# Shaping a minibinder for a Hymenobacter DUF4844 protein

The target is a DUF4844 domain-containing protein from Hymenobacter, possibly a single domain of it: MNGLIHKLEAYKSRDNFPVKEWANRGLMPSDDDIRQGMNLAVSEFADFLIAQISDGTIEPVDLQDKVQEYFDERDNYDFDTEEREYIVDVQCELVQLVGVNCGDLLF

The starting design is a 69-residue minibinder: MSVEEMREWIEAVDDVLFRELMALRRMLEGGELSREEEREAEERIAEIRVLMGIFKQKRAEALRRLRAQ

Here is the predicted structure of the unmutated complex.
């Protein structure tokens, strides 16, 4: 539990969209303020996951459903399609840590 | 067309493009496709990425016009 929470917390304290990595995706980097918002979206998702797993009563199937609900309810309108894809790729790294199957999620 | 209506159309197109992109990626990651199906999915993804680039420019223009109001 504590080791898992520390792994999730690491995503809140790093740059998940460093300028130098955008070329690997065939993209020009988004502006600094947009990338800051992208990191905030990852941080908010990490906090959501931490809250779910810190409640020791959440079953794995219930976690999958809670994560799907998060994606169903999120507001994407701050980001274009390329930025949304990049955010989801990072969020998929986080869900794998908590045993959620990203392949079963609808975005 | 008003700026607000243009924003709504852009958002609708972005939603369609994003959902199709992610569905195709899941199919490729699932490993159940034939080589021909993989090639077709990759070609469709490439087409979607061209459209995403076009709509990135249109979205940026719409946001600039909304700020100017």

Two binder helices face the site. It centers on a target helix carrying Thr81, Glu82, Glu83, Arg84, Glu85, Val88 and Asp89, flanked by the loop from Tyr77 to Asp80 and the tail ending in Phe107.

Everything here is computational: the structures are predicted, and a model's assessment of the interface, rather than an assay, settles each outcome. Each mutant is built from the baseline, the best design so far, and compared with it.

## The face of helix 1

What happens with M22L, where the binder's Met22 packs against the target's Phe107? The mutant ranks worse. Leucine still touches Phe107, so the contacts offer no clear explanation, though its branched side chain may fit less comfortably than flexible methionine.

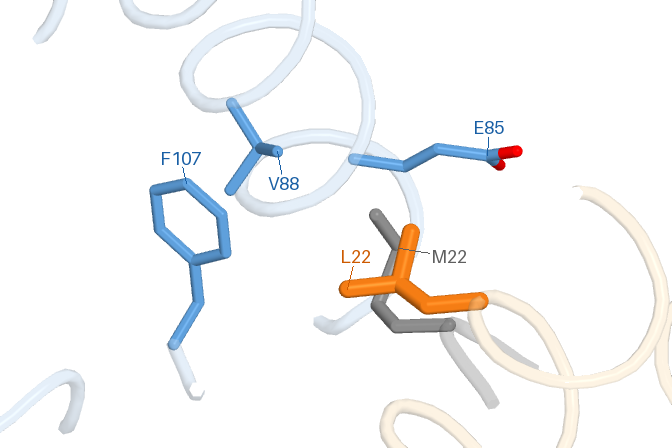
M22L beside target Glu85, Val88 and Phe107, with the old side chain gray, the new one orange and target residues blue. The close-ups each come from a single predicted structure, whose polar contacts are dashed; the discussion ignores those that don't recur across predictions.

And F18V with R25K? Binder Phe18 lies against target Thr81, Arg84, Glu85 and Phe107, while binder Arg25 forms salt bridges with target Glu85 and Asp89. The modelled interface deteriorates. Lysine keeps both bridges but stops packing on Glu85, and valine reaches only Thr81 and Arg84. Lost packing is a plausible cause, from either mutation.

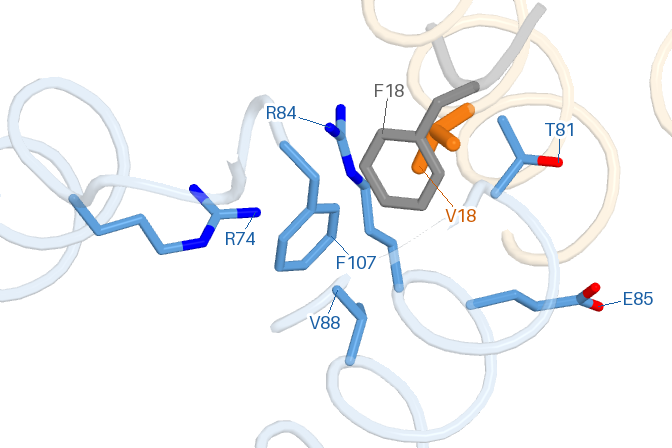
F18V with target Thr81, Arg84, Glu85, Val88 and Phe107.

How does D15E fare alongside L21S? Binder Asp15 pairs with target Arg84, and binder Leu21 rests on target Glu85. This mutant scores far below the baseline and has no reliable predicted pose. A longer acid may misalign the salt bridge, or serine may leave a gap where leucine sat.

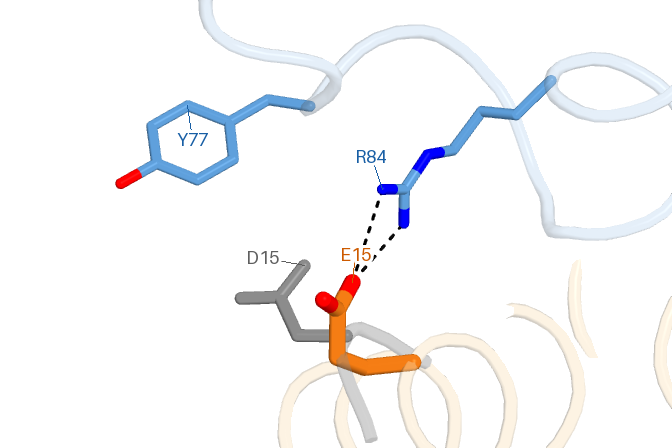
D15E with target Tyr77 and Arg84.

## The edges of the site

What about M22P and R59E? Binder Met22 touches target Phe107, while binder Arg59, on helix 2, hydrogen-bonds to the backbone of target Tyr77 and Asp78 and lies against Phe79 and Asp80. The pair is predicted to be strongly deleterious, and the model cannot place the binder with confidence. Proline tends to break helices, and glutamate would bring negative charge to an acidic loop. Either could suffice.

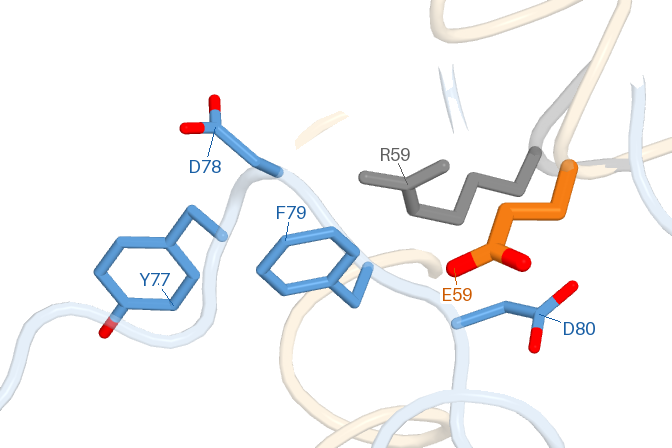
R59E, overlaid on the baseline pose, with target Tyr77, Asp78, Phe79 and Asp80.

Does E29A matter, given that binder Glu29 has no lasting contact with the target? The modelled interface improves, and this mutant becomes the baseline. Alanine makes no steady contact either, and binder Asp14 loses its hydrogen bond to target Thr81, so contacts do not explain the gain. Alanine may favor the helix, or shedding a negative charge may suit this acidic site.

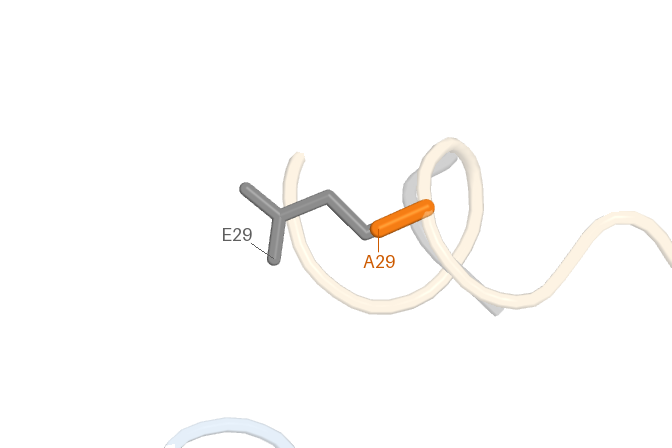
E29A, with no target residue near enough to draw.

## Along helix 1

What does F18D do when combined with R25K? In this baseline, binder Phe18 packs on target Arg84, Glu85, Val88 and Phe107, and binder Arg25 still bridges to target Glu85 and Asp89. The mutant is predicted to bind far worse, with no dependable pose. Aspartate probably suits this partly hydrophobic patch poorly, but R25K accompanies it, as it did F18V, so their effects cannot be separated.

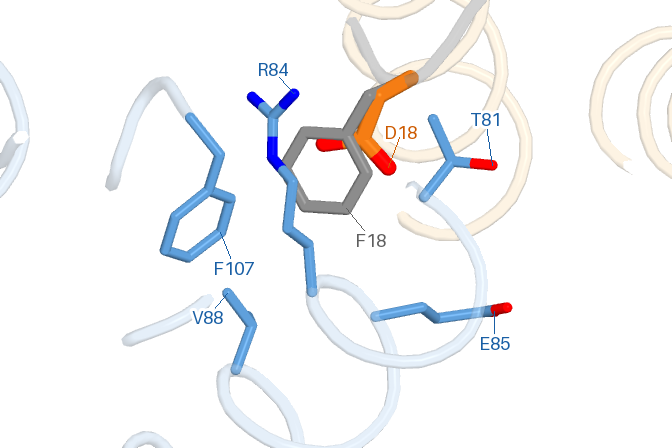
F18D, overlaid on the baseline pose, with target Thr81, Arg84, Glu85, Val88 and Phe107.

Now consider M22W with R25H: what follows when rings replace the methionine on target Phe107 and the arginine paired with target Glu85 and Asp89? The result ranks far worse, and its placement is uncertain. Tryptophan may crowd the target's tail, while histidine, shorter and mostly uncharged, is unlikely to sustain both salt bridges.

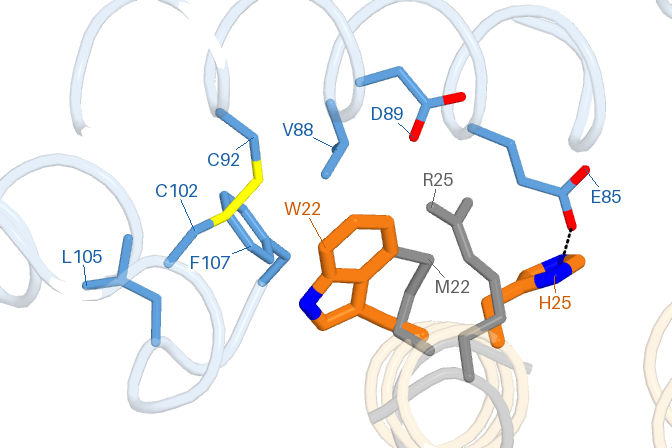
M22W and R25H with target Glu85, Val88, Asp89, Leu105 and Phe107.

Where do E11D and D14G lead? Binder Glu11 packs on target Tyr77, and binder Asp14 on target Thr81. The mutant scores far above the baseline, and both mutations are carried forward. Asp11 still meets Tyr77, as binder Asp15 now does, while Gly14 only grazes Thr81. Binder Arg59 loses its bond to the backbone of target Asp78. Smaller side chains and one less negative charge may let the helix settle closer, although neither mutation is tested alone.

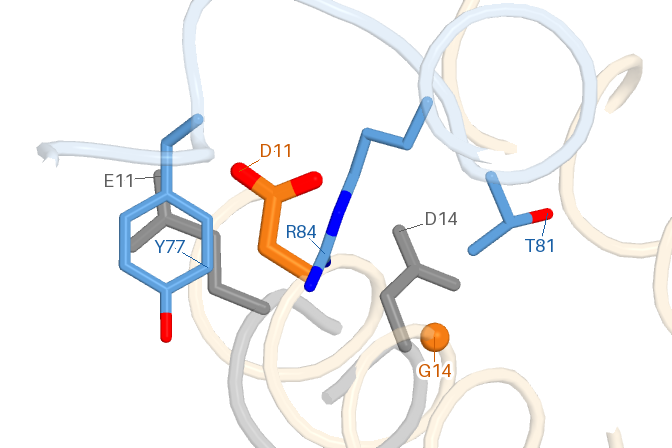
E11D and D14G with target Tyr77, Thr81 and Arg84.

## Both helices around the target's Thr81 and Glu85

What is the effect of L21E with M52T? Binder Leu21 contacts target Glu85, and binder Met52 covers target Thr81 and Glu82. The modelled interface deteriorates sharply, leaving no trustworthy pose. Glu21 would face another acid, and threonine is a poor helix former, so both are suspects.

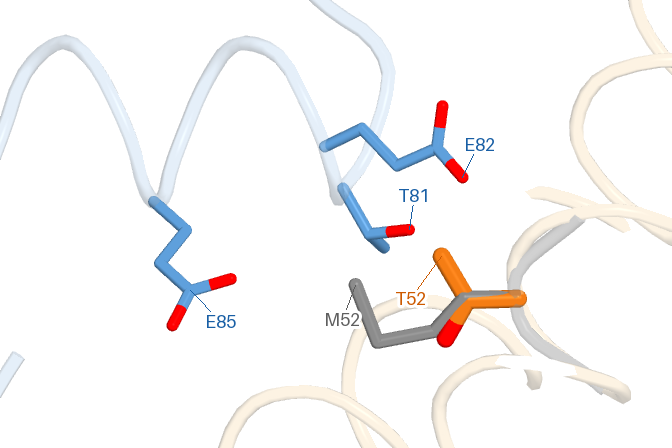
M52T, overlaid on the baseline pose, with target Thr81, Glu82 and Glu85.

What of E8A, at a binder glutamate with no steady hold on the target? It is predicted to be neutral, and the baseline stays. Ala8 also stays clear of the target. Evidently, removing an acid does not help at every position.

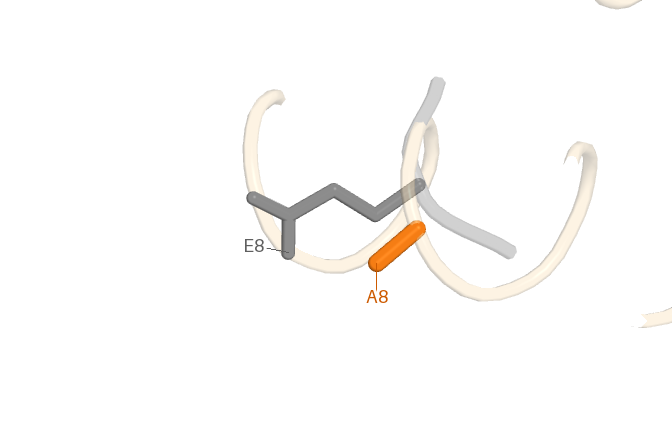
E8A, with no target residue within drawing range.

How do R49M and G53A play out? Binder Arg49 forms a salt bridge with target Glu85, and binder Gly53 just brushes target Glu82. The mutant ranks far worse, and the model finds no convincing arrangement. Methionine cannot replace the charge pairing, and even an added methyl at position 53 might crowd Glu82.

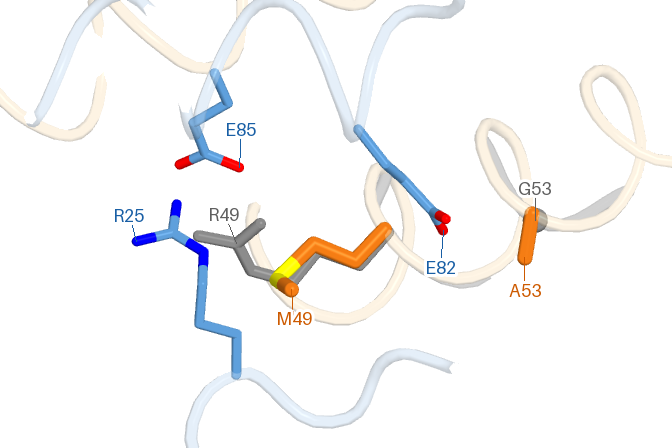
R49M and G53A, overlaid on the baseline pose, with target Arg25, Glu82 and Glu85.

What happens with R19K and M52A? Binder Arg19 has only a glancing contact with target Phe107, while binder Met52 lies on target Thr81 and Glu82. The pair is predicted to be beneficial and joins the baseline. Lys19 skims target Arg84 and Phe107, and Ala52 touches only Thr81. The backbone of binder Gly14 now hydrogen-bonds to Thr81, and binder Phe18 and Arg25 regain packing on Thr81 and Glu85 respectively, though binder Asp15 loses a hydrogen bond to target Tyr77. Less bulk at position 52 may allow a closer fit, but Lys19 could contribute too.

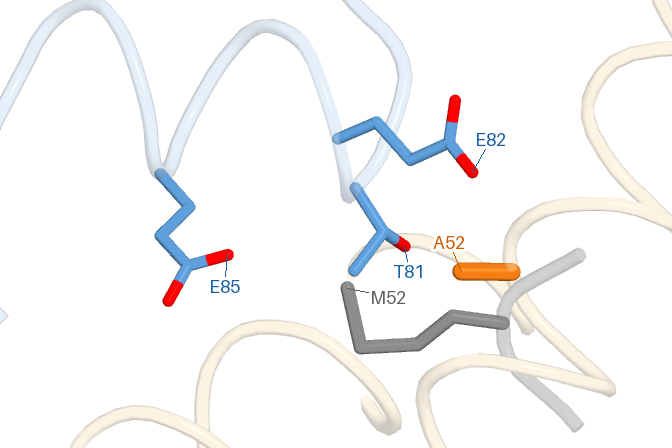
M52A with target Thr81, Glu82 and Glu85.

## The flanking loops and the acidic patch

What about D11G with R26K? Binder Asp11 now touches target Tyr77 only lightly, and binder Arg26 packs on target Leu106. The mutant scores below the baseline. Both contacts persist and a few appear elsewhere, so they leave the decline unexplained. Another glycine near Gly14 might loosen the helix.

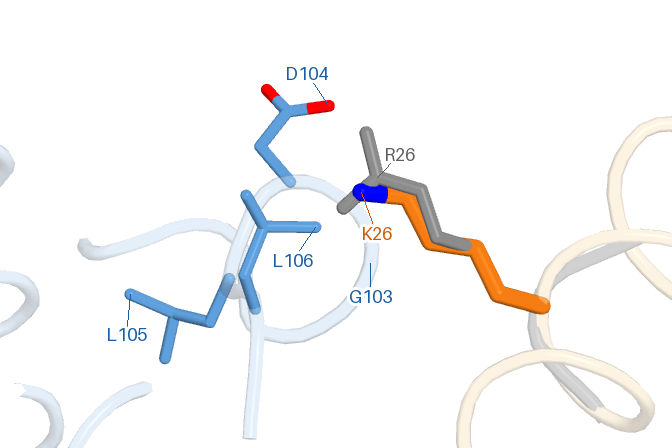
R26K with target Gly103, Asp104, Leu105 and Leu106.

How does the design respond to F18Q and R59H? Binder Phe18 spans target Thr81, Arg84, Glu85, Val88 and Phe107, and binder Arg59 again bonds to the backbone of both Tyr77 and Asp78 on the target. Predicted binding is far worse, with no well-defined pose. Glutamine lacks the ring's broad nonpolar face, and histidine probably falls short of the loop. Either loss could be responsible.

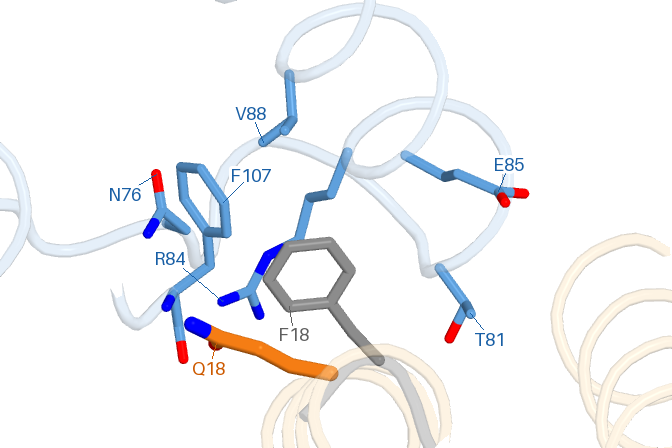
F18Q, overlaid on the baseline pose, with target Thr81, Arg84, Glu85, Val88 and Phe107.

What does K56H do alone? Binder Lys56 hydrogen-bonds to target Ser30 and forms salt bridges with target Asp80, Glu82 and Glu83. The mutation is predicted to be severely deleterious, and no pose can be trusted. This cluster of acids probably needs the reach and full positive charge that histidine lacks.

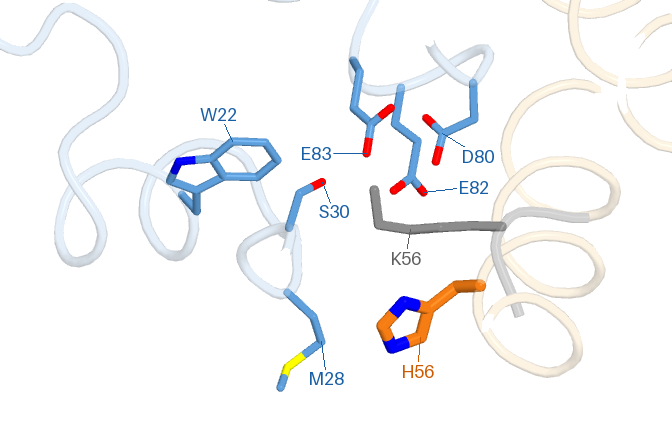
K56H, overlaid on the baseline pose, with target Ser30, Asp80, Glu82 and Glu83.

And A52K, where the binder's alanine rests on target Thr81? The mutant ranks far worse. Lys52 packs on Thr81 and Glu82 and even forms salt bridges with target Glu82 and Glu85. However, binder Gly14 loses its backbone bond to Thr81, and binder Arg25 and Arg26 stop packing on target Glu85 and Leu106. The long, charged side chain may disturb how helix 1 sits, outweighing its new bridges.

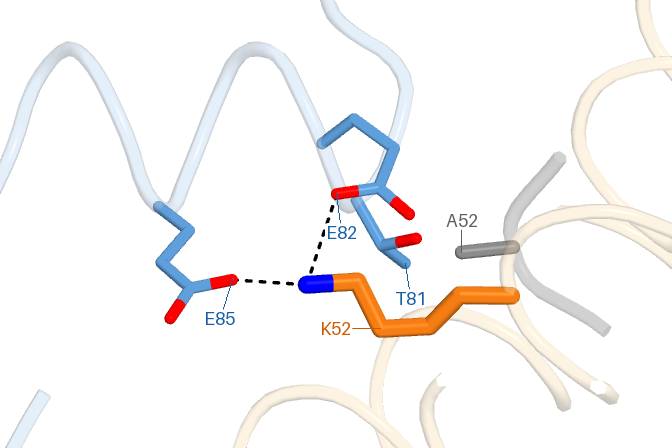
A52K with target Thr81, Glu82 and Glu85.

## What this target asks of a binder

The best design carries E11D, D14G, R19K, E29A and M52A. It ranks far better than the start and has a confidently predicted interface.

Its sequence is: MSVEEMREWIDAVGDVLFKELMALRRMLAGGELSREEEREAEERIAEIRVLAGIFKQKRAEALRRLRAQ

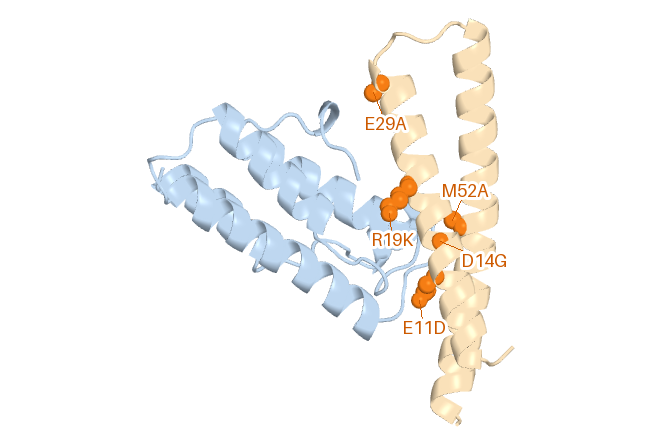
The whole final complex, with the target pale blue, the binder pale orange and side chains that differ from the start as orange spheres.

The predictions favor long, positive side chains aimed at the target's acids: binder Lys56 at Asp80, Glu82 and Glu83, Arg25 at Glu85 and Asp89, and Arg49 at Glu85. Binder Arg59 holds the backbone of the target's Tyr77 and Asp78, while binder Asp15 complements target Arg84. They also favor a nonpolar core of binder Phe18, Leu21 and Met22 across the target helix and Phe107, with binder Arg26 on target Leu106. Around target Thr81, they favor small residues, namely binder Gly14 and Ala52, and away from the interface, alanine over glutamate at position 29.

The models argue against histidine at 56, lysine at 52 and leucine at 22, each tested alone. Paired mutations give less certain grounds for avoiding polar or small residues in the core, proline in the helix, and replacement of the interface arginines. Even a new salt bridge can accompany a worse predicted fit, so judge each side chain by its effect on the whole interface.